# What does this Gemin7-like surface want from a binder?

The only cysteine in this target sits on a helix, beside a strand whose exposed edge a binder can pair with. The target is putative gem-associated protein 7 from Aspidochirotida, and the binder is a 93-residue minibinder.

Target sequence: MNPNVNNTDQEDRAFLRRRFLQCLVAQRNEAAVFRMHNGLVVNAKFGTMDIDFLRIHVSALETPMGIVPEAIIRTRDIISFAFPSTP

Starting binder: SIEEALKKVKPNTILIVILKEPDKNGGLDIPELMVVVPVPANKKQSKEQKKEAKKEAKQAIKIYTRKLPKVSEEDKKLLKALIKFLKSILKSS

The two are predicted to dock like this:
């Protein structure tokens, strides 16, 4: 085990985690666009993400069958999600 | 694909990319599995907030660059695309 590598790795992980969580908190209840592995693009309001990062809780999920008031999207099904800026 | 999704991201967007399933091992940890693209999405950001966002993006680039030689070829493609995108955001500000 290289002590220098471990220190830098822990600092790097803490930086990325803090930046990620701060971003999610700032985007609570904001509209998001989810790009799915199956090629679908879905719109919903971002709520929160579970602490294990496996599930994302959303509201007002737009589907071809209508709006789903509350839903859970599995992280494994998502390529990316984006919060477009509003003017 | 992730490369395609990154090409479609517009300026002033906060993009979160899921590089790998969170339980996967192989060179990227959980915080690195869900990458935040630090684009100023808030139109009311102060000068100090913009400076801080740039510092965080620069540090993220350093971190991902350090990881390039330690990861698989598949993960290298993902990290290189992300690094390129982060650098383009810094140039635009």
């Amino acid at each position: 085990m290289n002590p220098n590598v471990n220190n830098t790795d822990q600092e790097d992980r803490a930086f990325l985690r803090r930046r990620f969580l701060q971003c999610l908190v700032a985007q609570r209840n904001e509209a998001a666009v989810f790009r799915m592995h199956n090629g679908l693009v879905v719109n919903a309001k971002f709520g929160t993400m579970d602490i294990d990062f496996l599930r994302i809780h959303v509201s007002a999920l737009e589907t071809p069958m209508g709006i789903v008031p509350e839903a859970i999207i599995r992280t494994r099904d998502i390529i990316s999600f984006a919060f477009p800026s509003t003017p | 694909s992730i490369e395609e999704a990154l090409k479609k991201v517009k300026p002033n967007t906060i993009l979160i990319v899921i590089l790998k399933e969170p339980d996967k091992n192989g060179g990227l940890d959980i915080p690195e599995l869900m990458v935040v693209v630090p684009v100023p999405a808030n139109k009311k950001q102060s000068k100090e907030q913009k400076k801080e966002a740039k510092k965080e993006a620069k540090q993220a680039i350093k971190i991902y660059t350090r990881k390039l030689p330690k990861v698989s070829e598949e993960d290298k493609k993902l990290l290189k695309a992300l690094i390129k995108f982060l650098k383009s955001i810094l140039k635009s500000s």

That cysteine is Cys23. In the starting model, binder strand 1 ran along the target strand, with Ile14, Ile16 and Ile18 forming backbone hydrogen bonds with target Phe83, Phe81 and Ile79. Binder helix 2 lay against target Phe15 and Leu16, while its Arg66 and Lys67 paired with target Asp12 and Asp9.

All structures and outcomes here were computed by a prediction model; nothing was measured in the lab, so real binding remains unknown. Each candidate is compared with the parent sequence, meaning the best design so far.

## 1. Pro11Glu, Leu15Arg, Arg66Tyr

Candidate Pro11Glu/Leu15Arg/Arg66Tyr: predicted target affinity versus the parent sequence, far lower. The parent stayed as it was.

In the parent, loop residue Pro11 had no steady target contact, strand residue Leu15 rested on target Ala82, and helix residue Arg66 touched Thr8 and formed a salt bridge with Asp12. The candidate gave no reliable pose, so its new contacts can't be read. One possible reason is that tyrosine lacks the charge that had faced Asp12.

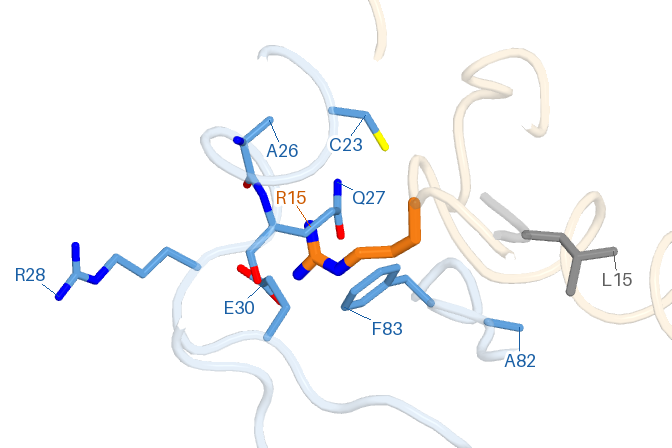
Leu15Arg laid onto the earlier design's pose, with the old side chain gray, the new one orange and target residues, including Cys23 and Ala82, blue. Each close-up shows one of several predicted models, with close polar atoms joined by dashes; the text goes by what most predictions agree on, which may be fewer bonds.

## 2. Leu15Tyr, Pro38Leu

Predicted binding to the target after Leu15Tyr and Pro38Leu: about unchanged, tentatively. The edits were not carried forward.

Tyr15 still sat against target Ala82, and strand 2 residue 38 lacked a steady contact before and after. Elsewhere, binder Val36 lost its packing on Arg19 and Lys67 its salt bridge with Asp9, while Asn12 gained a backbone-to-backbone hydrogen bond with Ser85. The retained Ala82 contact may be why so little changed.

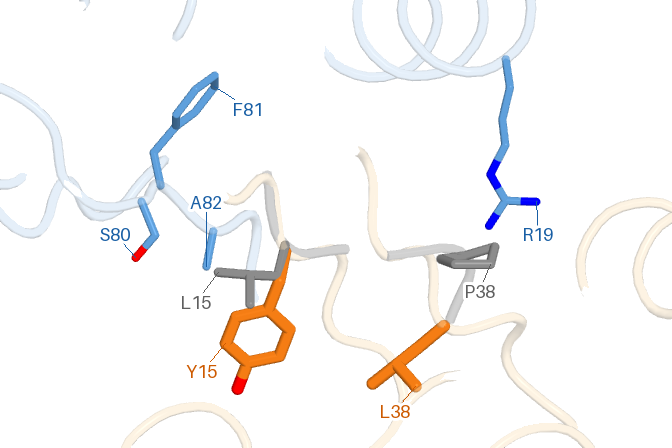
Leu15Tyr and Pro38Leu, with target Arg19, Ser80, Phe81 and Ala82.

## 3. Leu15Met, Lys70Arg

Taken together, Leu15Met and Lys70Arg appear binding-neutral in the prediction. The parent sequence was kept.

The pose shifted. Met15 left Ala82 for target Cys23, Leu24 and Phe83, and gained a backbone hydrogen bond with Phe83. On helix 2, Arg70 formed a salt bridge with Asp9, where Lys70 had made no steady contact. Against that, binder Ile14 lost Cys23 and Gln27, and Ile16 lost Phe20. These gains and losses may roughly cancel.

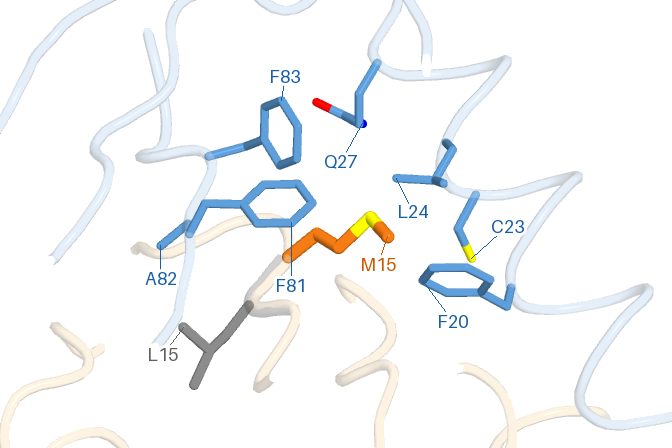
Leu15Met, with target residues including Cys23, Leu24, Ala82 and Phe83.

## 4. Leu15Met, Arg66Glu

Leu15Met with Arg66Glu likely disfavors complex formation, according to the model. The parent sequence stayed in place.

Leu15 had rested on target Ala82, and Arg66 had paired with Asp12 while touching Thr8. No trustworthy pose came back. Glutamate would put a negative charge near the negative Asp12, a plausible cause, particularly as Leu15Met was tolerated in the previous candidate.

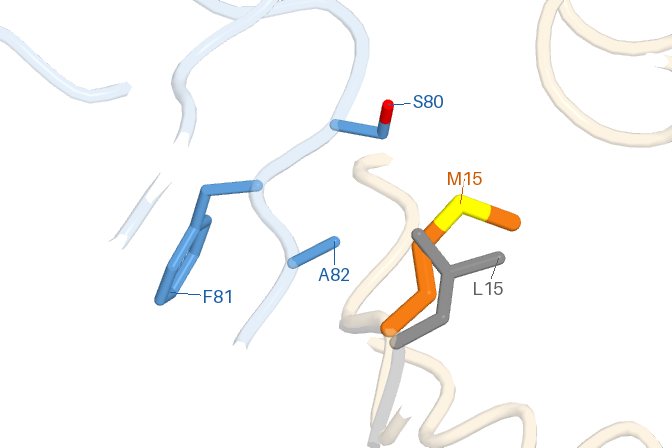
Leu15Met, with target Ser80, Phe81 and Ala82.

## 5. Glu21Leu, Arg66Tyr

Candidate Glu21Leu/Arg66Tyr: predicted target affinity versus the parent sequence, lower. Neither edit was carried forward.

Glu21, in a binder loop, had packed against target Arg76; Arg66 had held its salt bridge with Asp12. The model was unsure where this candidate docks. Both edits remove a charge that sat near an opposite one, which may be the problem, though the two can't be separated.

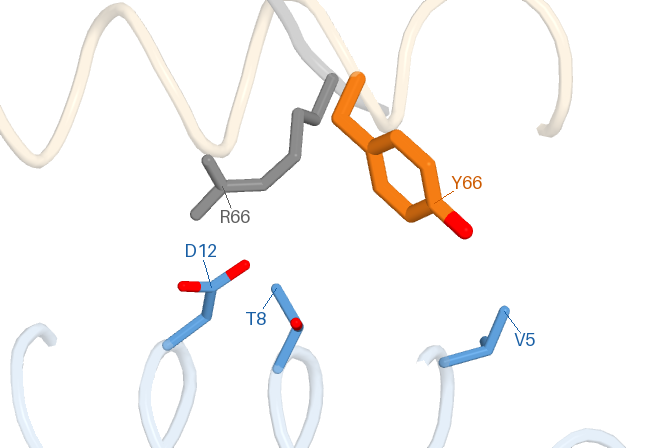
Arg66Tyr laid onto the earlier design's pose, with target Val5, Thr8 and Asp12.

## 6. Lys8Arg, Gln59Asn, Ile63Asp

Predicted binding to the target after Lys8Arg, Gln59Asn and Ile63Asp: greatly reduced, tentatively. The parent was unchanged.

Lys8, on helix 1, had sat close to the like-charged target Arg35, and arginine keeps that charge. On helix 2, Gln59 had packed on Phe15, and Ile63 on Asp12, Phe15 and Leu16. The candidate's pose was too uncertain to interpret. Asp63 would place a charge against largely nonpolar side chains, which is a likely liability.

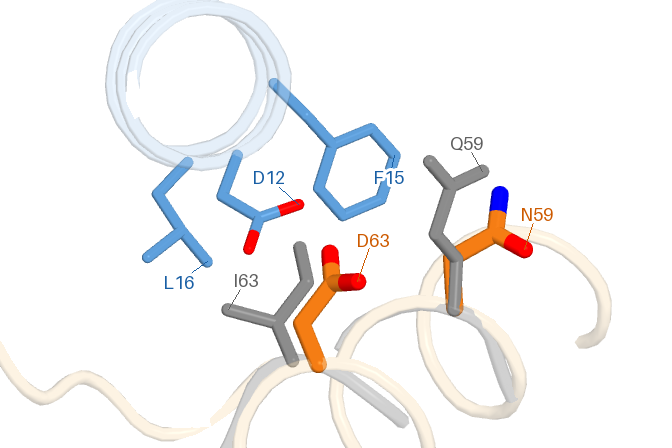
Ile63Asp and Gln59Asn laid onto the earlier design's pose, with target Asp12, Phe15 and Leu16.

## 7. Arg66Tyr, Lys67Leu

Taken as a pair, Arg66Tyr and Lys67Leu appear to disfavor binding in the prediction. The parent sequence was retained.

These helix 2 neighbors had formed salt bridges with target Asp12 and Asp9. Again, no dependable pose emerged. Both replacements are uncharged, so the pair of acidic target residues would lose both partners, which could account for the drop.

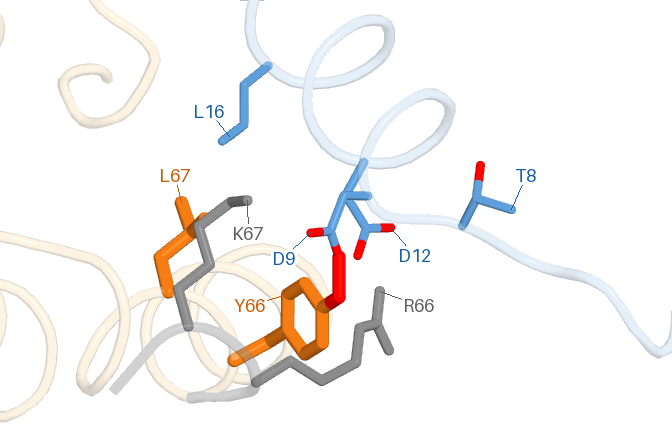
Arg66Tyr and Lys67Leu, with target Thr8, Asp9, Asp12 and Leu16.

## 8. Pro11Tyr, Met34Phe, Arg66Asp

Pro11Tyr, Met34Phe and Arg66Asp together likely disfavor complex formation strongly, by the model's estimate. None was carried forward.

Pro11 had no steady contact to lose. Met34, on strand 2, had packed on target Phe20, and Arg66 had paired with Asp12. The new pose could not be trusted. Asp66 would bring like charge toward Asp12, a possible reason, but the other edits may share the blame.

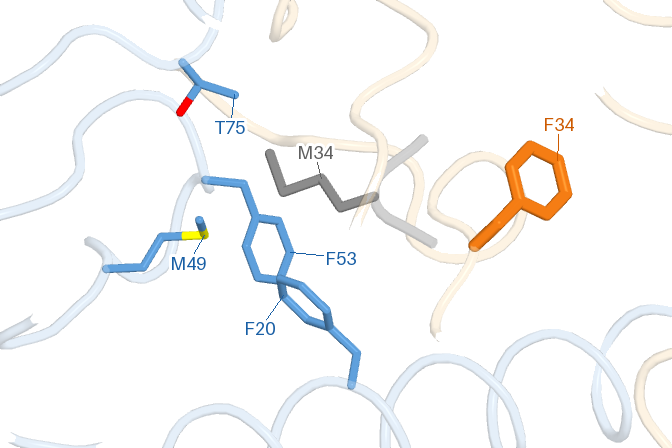
Met34Phe laid onto the earlier design's pose, with target Phe20, Met49, Phe53 and Thr75.

## 9. Ala5Glu, Gln59Lys

Candidate Ala5Glu/Gln59Lys: predicted target affinity versus the parent sequence, higher. This candidate became the new parent.

On helix 1, Ala5 had only grazed target Arg35, Ile79 and Ser80. Glu5 packed on Arg35 and Ile79 and formed a salt bridge with Arg35. Lys59 kept the old contact with Phe15. Binder Lys70 also gained a salt bridge with Asp9, although Ile14 and Ile18 lost some packing. The new opposite-charge pair at Arg35 may have helped.

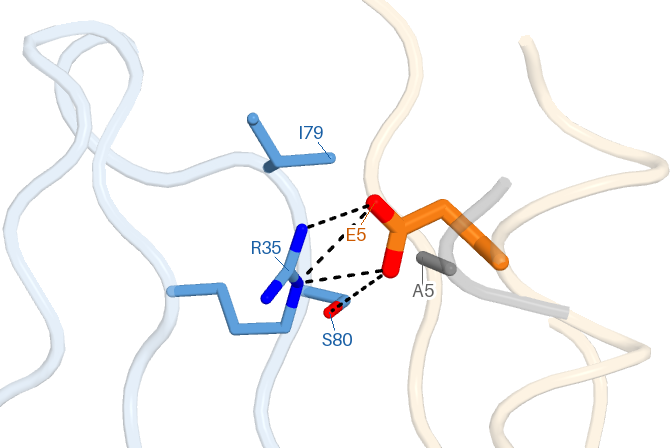
Ala5Glu, with target Arg35, Ile79 and Ser80.

## 10. Ile18Leu, Glu56Asp

Predicted binding to the target after Ile18Leu and Glu56Asp: about unchanged, tentatively. The parent sequence stood.

Residue 18 on strand 1 made only light contact with target Ile79 and Ser80, as either isoleucine or leucine. Residue 56 on helix 2 packed on Phe15 both times. Both swaps are conservative, preserving nonpolar character at one position and negative charge at the other, which fits the flat result.

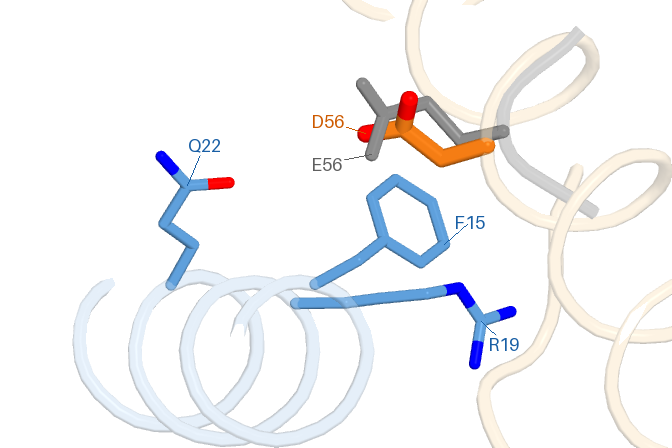
Glu56Asp, with target Phe15, Arg19 and Gln22.

## 11. Leu15Ile, Met34Ile, Arg66Lys

Taken together, Leu15Ile, Met34Ile and Arg66Lys appear binding-neutral in the prediction. They were not adopted.

Leu15 in the current parent packed on target Cys23 and Phe83 and shared a backbone hydrogen bond with Phe83; Ile15 packed on Ala82 instead. Residue 34 lost a faint touch on Phe20. Lys66 kept the salt bridge with Asp12, presumably because it keeps the positive charge.

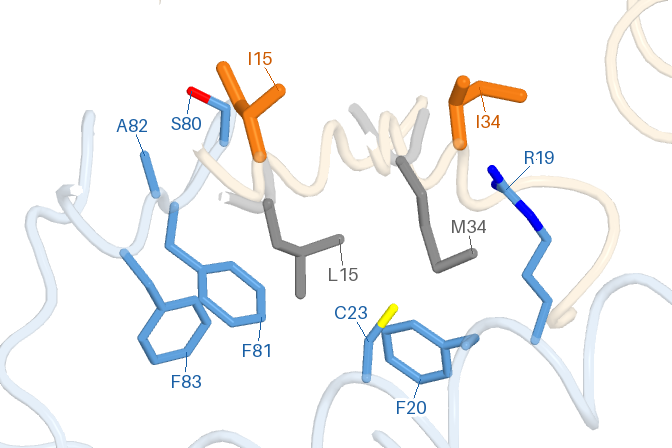
Leu15Ile and Met34Ile, with target residues including Phe20, Cys23, Ala82 and Phe83.

## 12. Ile30Phe, Val36Pro

Ile30Phe with Val36Pro likely disfavors complex formation, as modelled. The parent did not change.

Loop residue 30 made no steady contact before or after. Strand 2 residue Val36 had barely reached target Arg19, whereas Pro36 packed on Arg19 and Phe20, and binder Glu56 gained a salt bridge with Arg19. The contacts grew while the prediction worsened, so they don't explain this result.

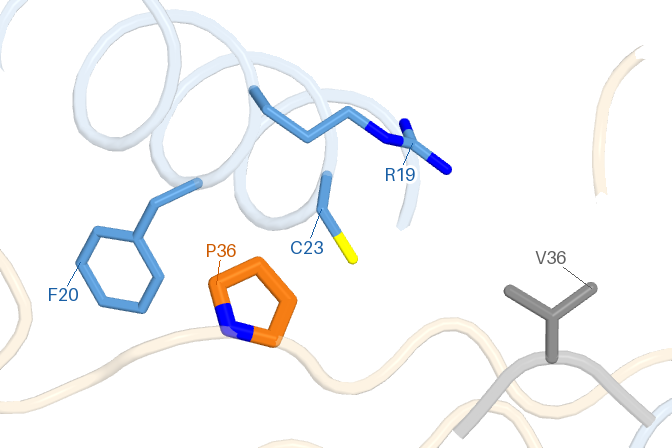
Val36Pro, with the old binder laid onto the new pose and target Arg19, Phe20 and Cys23.

## 13. Ile30Phe, Ala60Asp

Candidate Ile30Phe/Ala60Asp: predicted target affinity versus the parent sequence, lower. Both edits were left behind.

Phe30 now packed on target Leu16 and Phe20. On helix 2, Ala60 had packed on Arg19, and Asp60 formed a salt bridge with it. Glu56 gained a salt bridge with Arg19 too, but gave up its packing on Phe15. On balance, the contacts don't account for the drop.

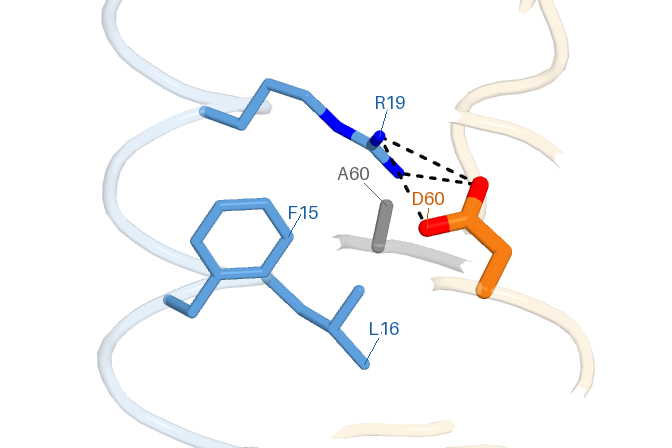
Ala60Asp, with target Phe15, Leu16 and Arg19.

## 14. Asn12Gly, Ile30Phe, Met34Ile

Predicted binding to the target after Asn12Gly, Ile30Phe and Met34Ile: improved by a large margin, tentatively. All three edits were carried forward.

The pose shifted. Phe30 packed on target Phe53, and its backbone hydrogen-bonded to Arg13. Ile34 packed on Phe20, which Met34 had barely reached. Gly12 lost a backbone hydrogen bond with Ser85. Nearby, binder Asp29 formed a salt bridge with Arg13, and Pro31 packed on Arg13 and Arg17. The new aromatic contact at Phe53 may contribute, but no single edit can claim the gain.

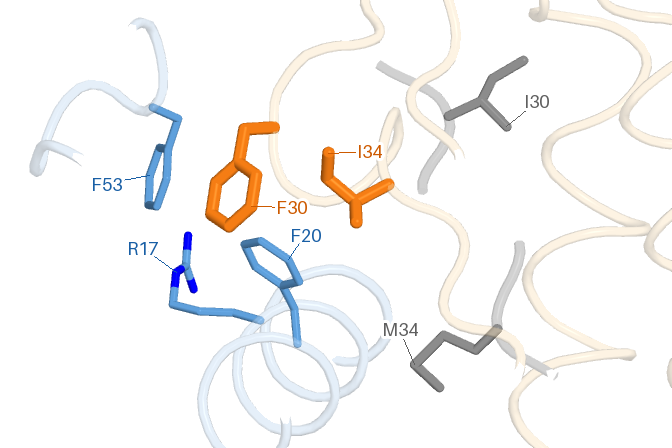
Ile30Phe and Met34Ile, with the old binder laid onto the new pose and target Arg17, Phe20 and Phe53.

## 15. Lys20Ala, Glu56Asp, Ala60Lys

Taken together, Lys20Ala, Glu56Asp and Ala60Lys appear to disfavor binding strongly in the prediction. The parent sequence was kept.

Ala20, in a loop, lost the packing Lys20 had on target His37. Asp56 kept a salt bridge with Arg19 but lost the one with Arg18 and the packing on Phe15. Lys60 moved from Arg19 to Phe15. Aspartate at position 60 also came with a drop, so a side chain larger than alanine may be unwelcome there; the other edits could matter as much.

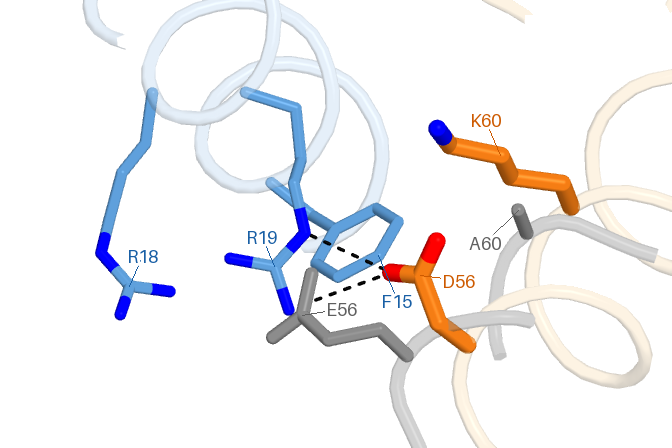
Glu56Asp and Ala60Lys, with target Phe15, Arg18 and Arg19.

## 16. Pro38Ile, Arg66Lys

Pro38Ile with Arg66Lys likely favors complex formation, in the model's view. Both edits entered the parent sequence.

Residue 38 on strand 2 only brushed target Arg19 before and after. Lys66 preserved the salt bridge with Asp12, and Val36 lost a backbone hydrogen bond to Arg19. The listed contacts show no gain, so the source of the improvement is unclear.

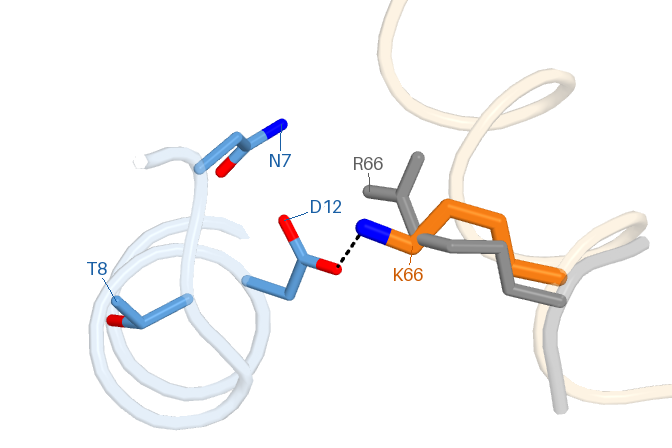
Arg66Lys, with target Asn7, Thr8 and Asp12.

## The overall best

The last candidate was the overall best, with predicted binding far better than the starting design's. It carries Ala5Glu, Asn12Gly, Ile30Phe, Met34Ile, Pro38Ile, Gln59Lys and Arg66Lys.

Final binder: SIEEELKKVKPGTILIVILKEPDKNGGLDFPELIVVVIVPANKKQSKEQKKEAKKEAKKAIKIYTKKLPKVSEEDKKLLKALIKFLKSILKSS

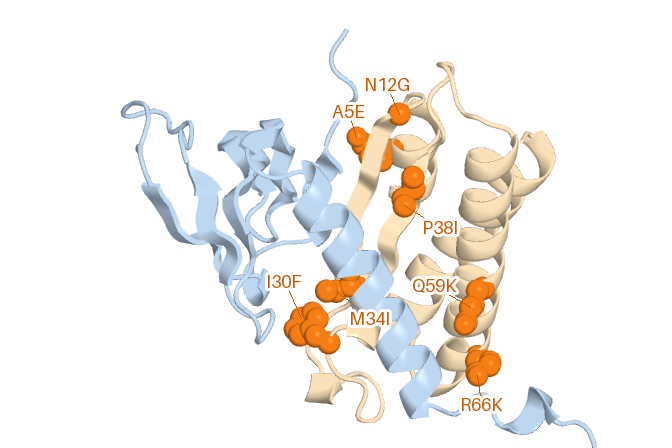
The whole final complex, with the target pale blue, the binder pale orange and the side chains that differ from the start shown as orange spheres.

## What this target wants from a binder

The predictions favor a nonpolar strand 1, where Ile14, Ile16 and Ile18 line up with target Phe83, Phe81 and Ile79. Position 15 tolerated tyrosine, methionine and isoleucine; arginine appeared only in a sharply worse set.

On helix 2, keep Ile63 against Phe15 and Leu16, and keep positive charge at 66 and 67 facing Asp12 and Asp9. Lysine worked at 66, while every set with tyrosine, glutamate or aspartate there fell. Leave position 60 as alanine, and prefer glutamate at 56, since aspartate was neutral once and part of a large drop once.

Around the loop, Phe30 near Phe53 and Asp29 near Arg13 look useful, but Phe30 also appeared in two weaker candidates, so its value seems to depend on its surroundings. Isoleucine at 34 suits Phe20 at least as well as methionine did. Glutamate at 5 offers Arg35 an opposite charge, though it was tested only alongside Gln59Lys.